# Substitutions in a minibinder against a Tir chaperone family protein

The starting design was a 68-residue minibinder modelled against a Tir chaperone family protein from unclassified Verrucomicrobiota. All structures and outcomes here came from computation, not from an assay.

Target: MSVENYKQLLSELGQAVGLPDLAPDKDNYCCLGFDDKIITHLQYSDANEVLMLFAQLGVIDEDKVNDIYPRLLKANLFWQGTGGATIGVDDETREVLISYQTPMQFMDFPKFQELLEGFINTAELWINTLEAVQHGEGVTLNTKKAAKSTPSSGKEFPGIRA

Starting design: MAKRKVSKSSKSSLSGKGKKRTIYIIYFDGPPYAEEPNEDDIRYRAKSLGISEEEAARLVEEYRRRRQ

Binder residues 22–26 ran along a target strand, pairing backbones with target C31, G33 and D35. In the preceding loop, binder L14 sat among target F34, L116, E117 and I120, while binder K19 and R21 formed salt bridges with target E124. Helix 3 of the binder laid Y63 against target H41, F54 and L97. This design was the first reference, and each mutant was built on the reference of its time.

## I26F

I26F was expected to weaken the complex and was dropped. In the binder's strand, isoleucine had touched target C31, L32, G33 and I39. Phenylalanine kept the backbone pairing but touched only C31, suggesting that the ring fitted this surface poorly.

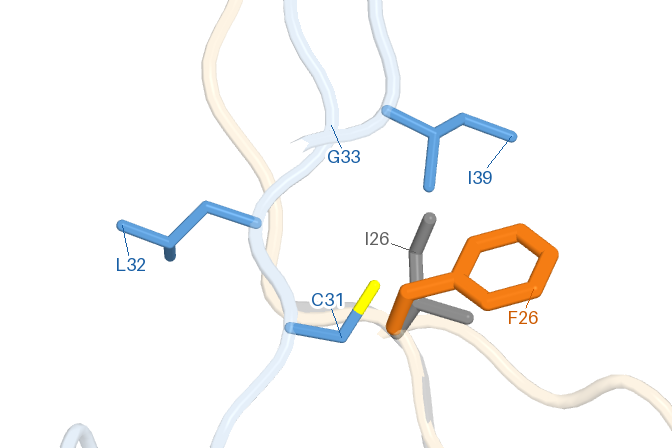
I26F beside target C31, L32, G33 and I39, with the old side chain gray, the new one orange and target residues blue. Dashes in these pictures mark polar contacts in a single prediction; a bond that most other predictions lack is treated as absent in the text.

## N38V and Y44I

Carrying N38V and Y44I, the binder was predicted to bind about as well as the reference, which stayed. The pose shifted, but neither helix 2 position had a lasting target contact before or after.

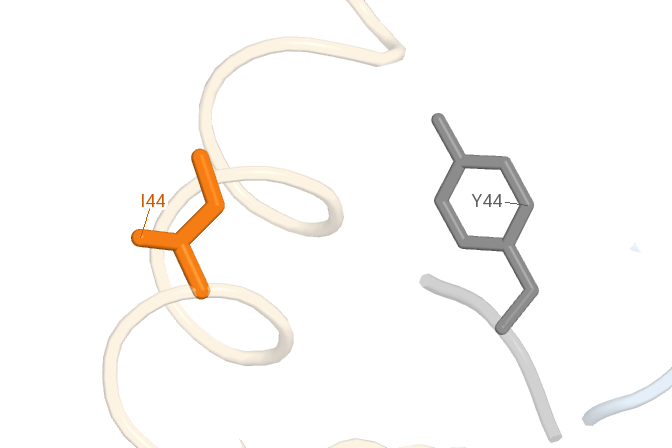
Y44I, with the old binder laid onto the new pose and no target residue near enough to draw.

## P37F and S48M

The P37F/S48M mutant looked like an improvement in the predictions and became the reference. Neither helix 2 position held a consistent target contact in either design, so direct contacts did not explain the gain. The pose moved, perhaps because the substitutions altered how the helix formed or sat.

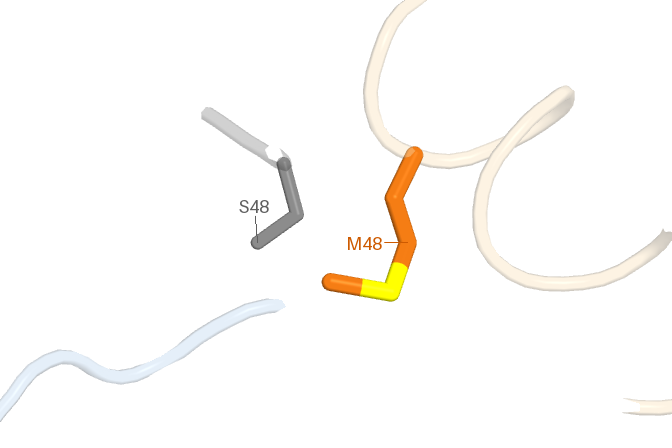
S48M, with the old binder overlaid on the new pose and no target residue within drawing range.

## L14N and P31H

Applied to the reference, L14N with P31H strongly disfavored predicted binding, and both were discarded. The mutant could not be placed reliably on the target. Of these two binder loop residues, P31 had made no regular contact, whereas L14 had occupied the largely hydrophobic patch around target F34. A polar asparagine there was the likelier cause, though it was not tested alone.

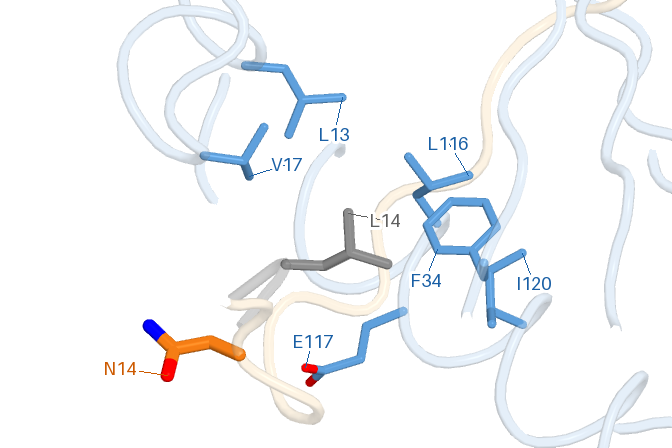
L14N laid onto the earlier pose, with target L13, V17, F34, L116, E117 and I120.

## Y44I with F37 and M48 present

As modelled, Y44I appeared neutral and was not kept. Binder Y44 now touched target L97, and isoleucine reached both L97 and F54. Either hydrophobic side chain seemed adequate for this modest packing role.

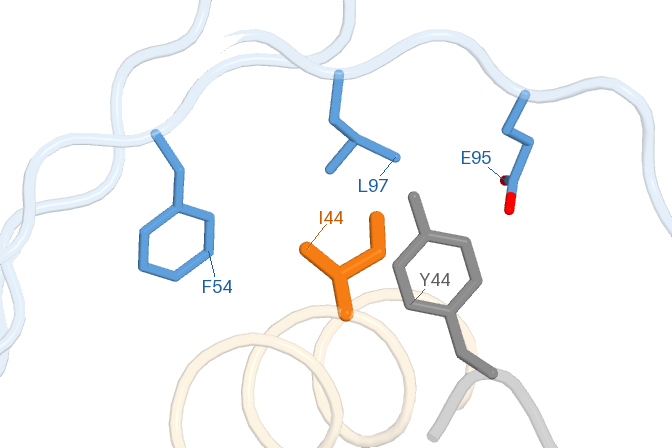
Y44I near target F54, E95 and L97, with the old binder laid onto the new pose.

## I23T and P32I

Of the reference and the I23T/P32I mutant, the better predicted binder was the reference, by far. No dependable pose emerged for the mutant. Binder I23 had rested on target V17, L19 and F34, while loop residue P32 had no settled contact. Smaller, polar threonine plausibly undermined the strand's hydrophobic packing, although losing the proline may also have mattered.

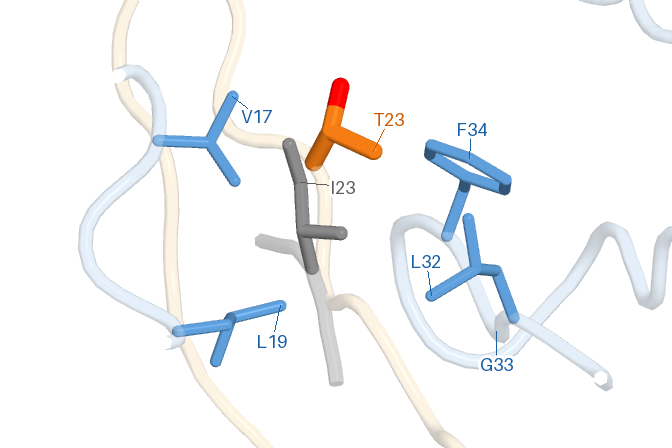
I23T laid onto the earlier pose, with target V17, L19, L32, G33 and F34.

## D40R

D40R was expected to strengthen the complex and was carried forward. The aspartate in helix 2 had lacked a steady partner, but arginine formed a salt bridge with target E95. Nearby, binder D41 gained contact with target H41 and Q56, and binder Y44 hydrogen-bonded to target D90. Reversing the charge probably helped seat the helix against this acidic region.

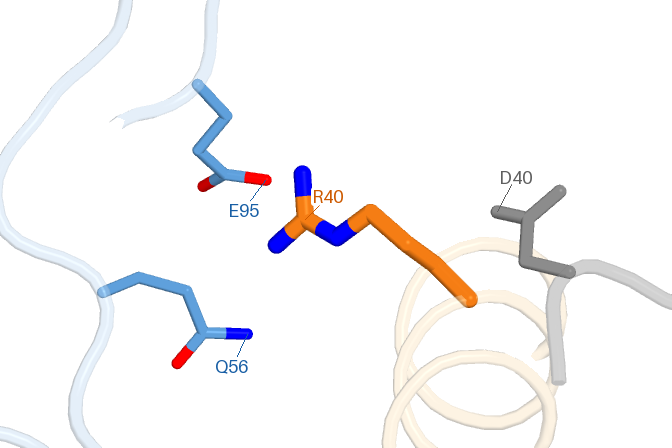
D40R near target Q56 and E95, with the old binder overlaid on the new pose.

## T22K

With T22K, predicted binding was about the same, and the reference stayed. Lysine, just before the binder's strand, preserved the backbone bonds to target D35 and added a salt bridge with target D36. Binder Y24 meanwhile moved its hydrogen bond from that aspartate's side chain to its backbone, so the changes may have offset each other.

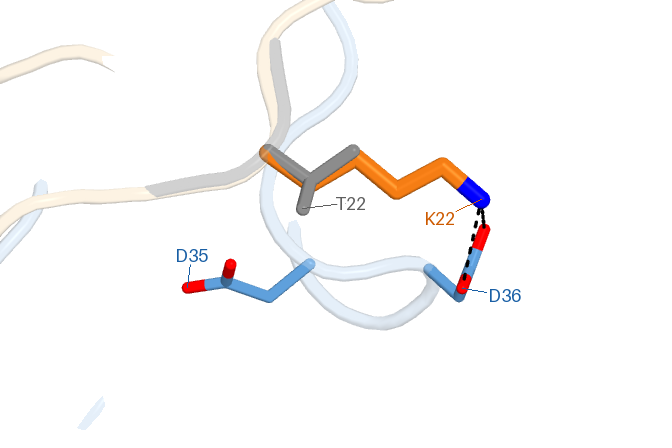
T22K beside target D35 and D36.

## L14M and Y44R

The L14M/Y44R mutant looked like a step backward in the predictions and was dropped. Methionine retained leucine's contacts and added target L13. Arginine formed a salt bridge with target E95 but gave up tyrosine's packing on target F54, Q56 and D90, and binder R40 lost its own bridge to E95. The arginines may have competed, though the cost could not be assigned to either substitution.

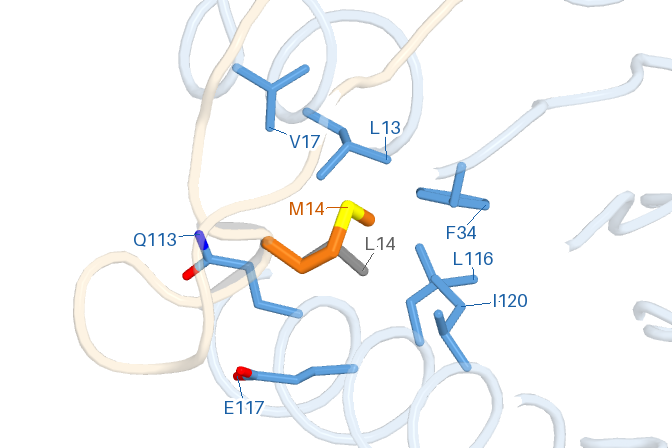
L14M among target L13, V17, F34, Q113, L116, E117 and I120.

## L14F and L49V

Together, L14F and L49V heavily disfavored computed binding, and neither was kept. Phenylalanine touched target Q113 and E117 but lost F34, L116 and I120, and binder S10 also let go, suggesting that the ring was too bulky for leucine's place. In helix 2, valine stayed against target Q43 and exchanged S45 for M52.

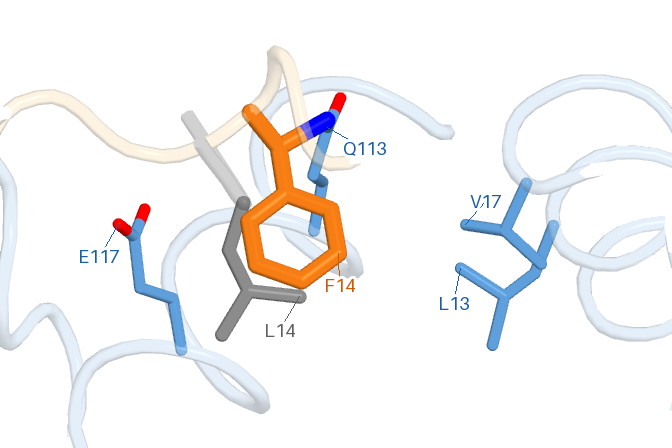
L14F near target L13, V17, Q113 and E117, with the old binder laid onto the new pose.

## R45E

R45E appeared to compromise modelled binding and was discarded. From helix 2, arginine had lain against target Y29 and F54 and hydrogen-bonded to target Q43. Glutamate held none of these contacts, and binder Y44 lost target F54 too. The shorter, acidic side chain presumably suited these aromatic rings less well.

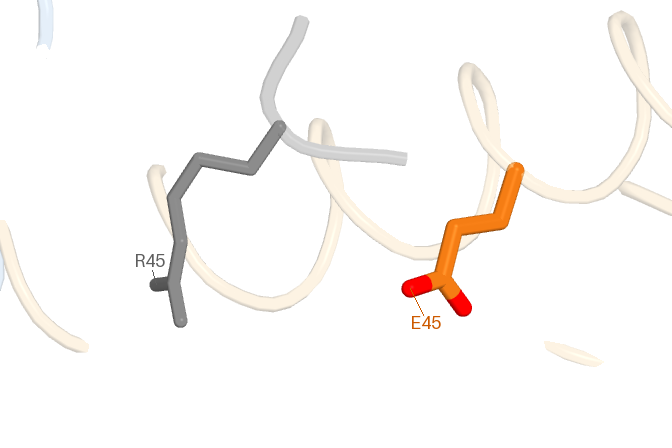
R45E, with the old binder laid onto the new pose and no target residue near enough to show.

## L14Y and K19D

Between the reference and the L14Y/K19D mutant, the predictions favored the reference by a wide margin. Tyrosine touched target L13 and F34 but lost L116, E117 and I120. Aspartate forfeited lysine's salt bridge with target E124 and only grazed E117. Both extra bulk and a negative charge beside an acidic helix could have unsettled the binder's loop.

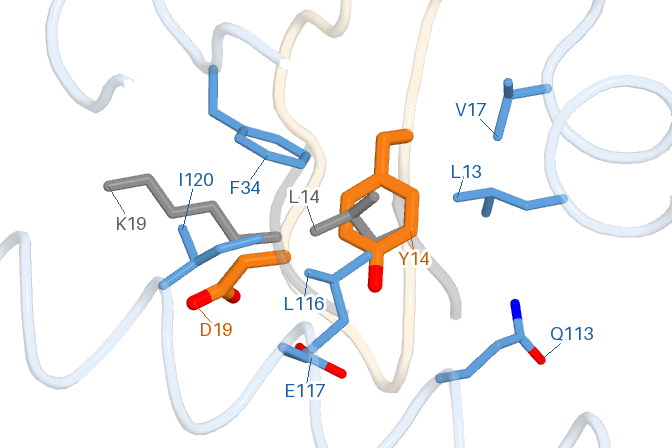
L14Y and K19D near target L13, V17, F34, Q113, L116, E117 and I120, with the old binder overlaid on the new pose.

## Y24E

Y24E was expected to weaken the complex and was not retained. The binder's strand still paired with target G33, but tyrosine's hydrogen bond to target D36 gave way to a close approach of negative charges. Repulsion was a likely cause.

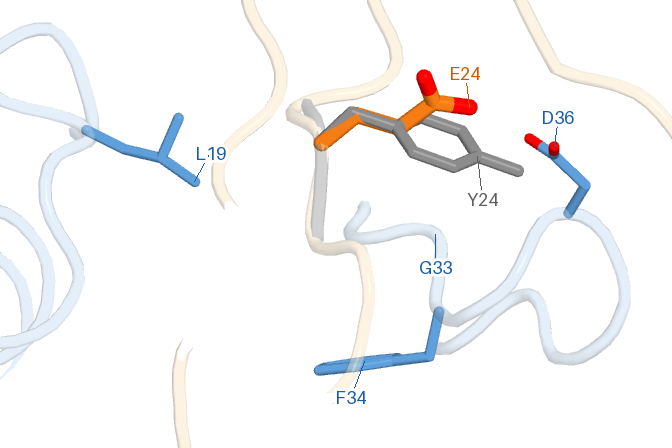
Y24E beside target L19, G33, F34 and D36.

## L14K and M48L

Carrying L14K and M48L, the binder was predicted to be weaker than the reference, which stayed. The pose shifted and lysine found no stable contact, consistent with the cost of burying a charge in a hydrophobic patch. In helix 2, leucine kept methionine's contacts with target M52 and F54 but lost L53, which may have contributed.

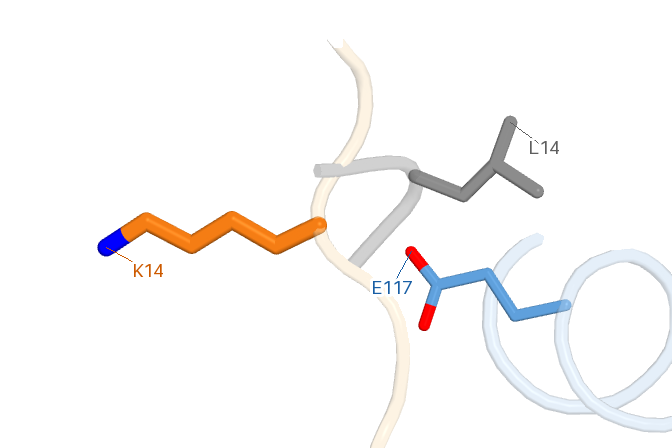
L14K near target E117, with the old binder laid onto the new pose.

## Y44I with R40 present

Here the Y44I mutant looked like a step backward in predicted binding and was dropped. Binder Y44 now lay against target F54, Q56, D90, E95 and L97, hydrogen-bonding to both acids. Isoleucine, lacking the ring and hydroxyl, reached only F54 and Q56. The once neutral substitution apparently became costly when tyrosine had more to do.

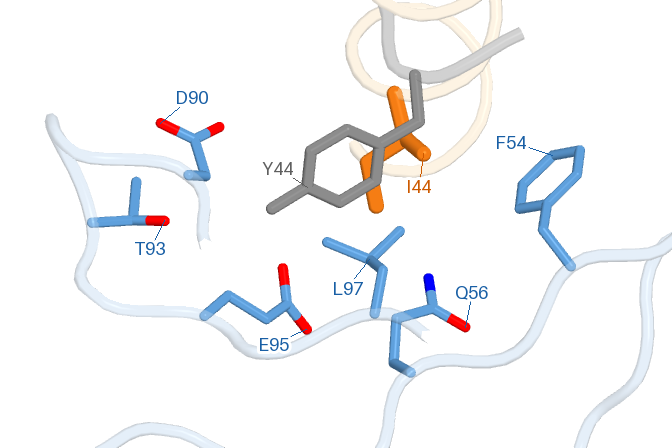
Y44I among target F54, Q56, D90, T93, E95 and L97.

## G18L and I26M

Applied to the reference, G18L with I26M sharply disfavored modelled binding, and both were discarded. Where the loop glycine had only brushed target E117, leucine engaged both E117 and F34. Methionine kept isoleucine's contacts and added target F157. These local gains did not explain the result, but the pose shifted and binder S10 detached, so the loop may have needed glycine's flexibility.

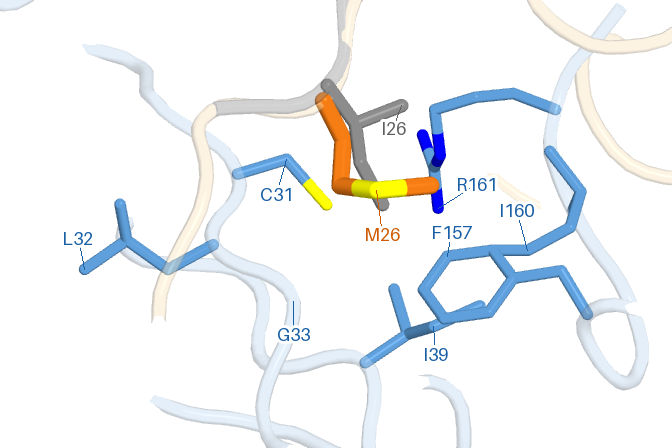
I26M beside target C31, L32, G33, I39, F157, I160 and R161.

## T22K and D41V

In the predictions, T22K with D41V appeared to boost binding, and this mutant became the reference. Lysine again formed a salt bridge with target D36. Valine stayed against target H41 but lost aspartate's hydrogen bond to target Q56, while binder F37 reached target I39. Since T22K alone had been neutral on the same reference, the gain pointed to D41V or the combination. Removing another negative charge from helix 2 may have helped.

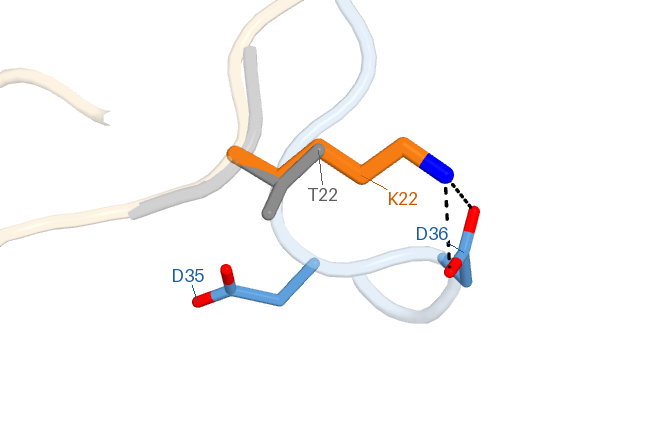
T22K next to target D35 and D36.

## Y44I with K22 and V41 present

Of the reference and this Y44I mutant, the reference was by far the better predicted binder. Isoleucine touched only target F54, losing tyrosine's wider packing and its hydrogen bonds to target T93 and E95. Binder R43 also lost its salt bridge with target D90, suggesting that tyrosine helped hold the surrounding helix in place.

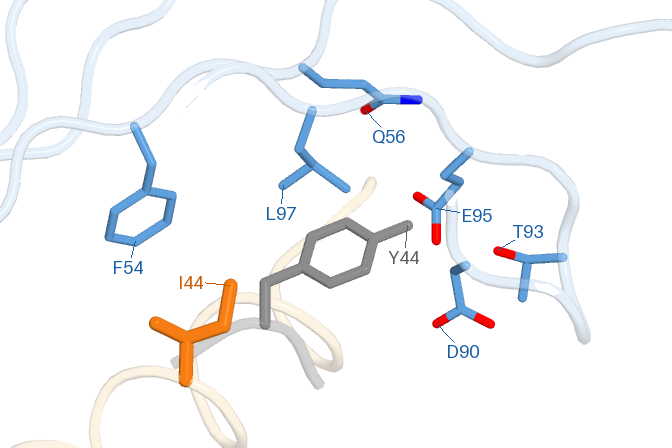
Y44I with target F54, Q56, D90, T93, E95 and L97.

## Final design: T22K, P37F, D40R, D41V and S48M

The best design carried these five substitutions and was predicted to bind far better than the start. Its helix 2 occupied the surface around target H41, F54 and L97, and its helix 3 had moved to target D25–C31.

Final design: MAKRKVSKSSKSSLSGKGKKRKIYIIYFDGPPYAEEFNERVIRYRAKMLGISEEEAARLVEEYRRRRQ

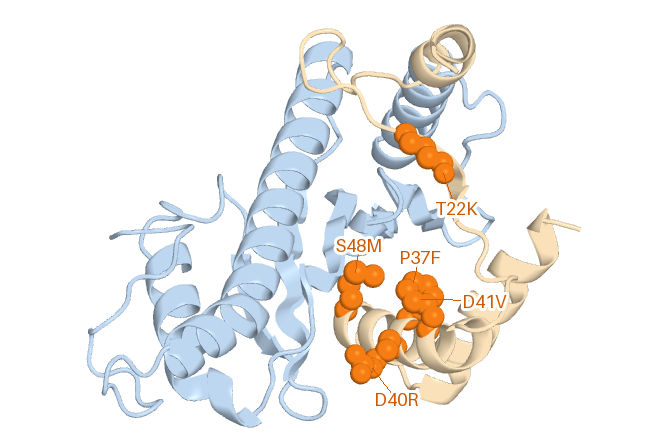
The final complex, with the target pale blue, the binder pale orange and side chains that differ from the start as orange spheres.

## What the target wants

The predictions favored a binder strand paired along target C31–D35, with isoleucines at 23 and 26 and tyrosine at 24. In the binder's loop they favored leucine at 14, with basic K19 and R21 facing target E124. Every mutant replacing L14 fared worse, although each carried a second substitution.

In binder helix 2, they favored arginine at 40 near target E95, tyrosine at 44 for packing and hydrogen bonds, and arginine at 45 against target Y29 and F54, alongside hydrophobic F37, V41 and M48.

They disfavored acids at binder positions 24, 40 and 45, phenylalanine at 26, and isoleucine at 44 once helix 2 was seated. Paired substitutions also cautioned against polar, charged or aromatic residues at 14, threonine at 23, aspartate at 19, and G18L combined with I26M.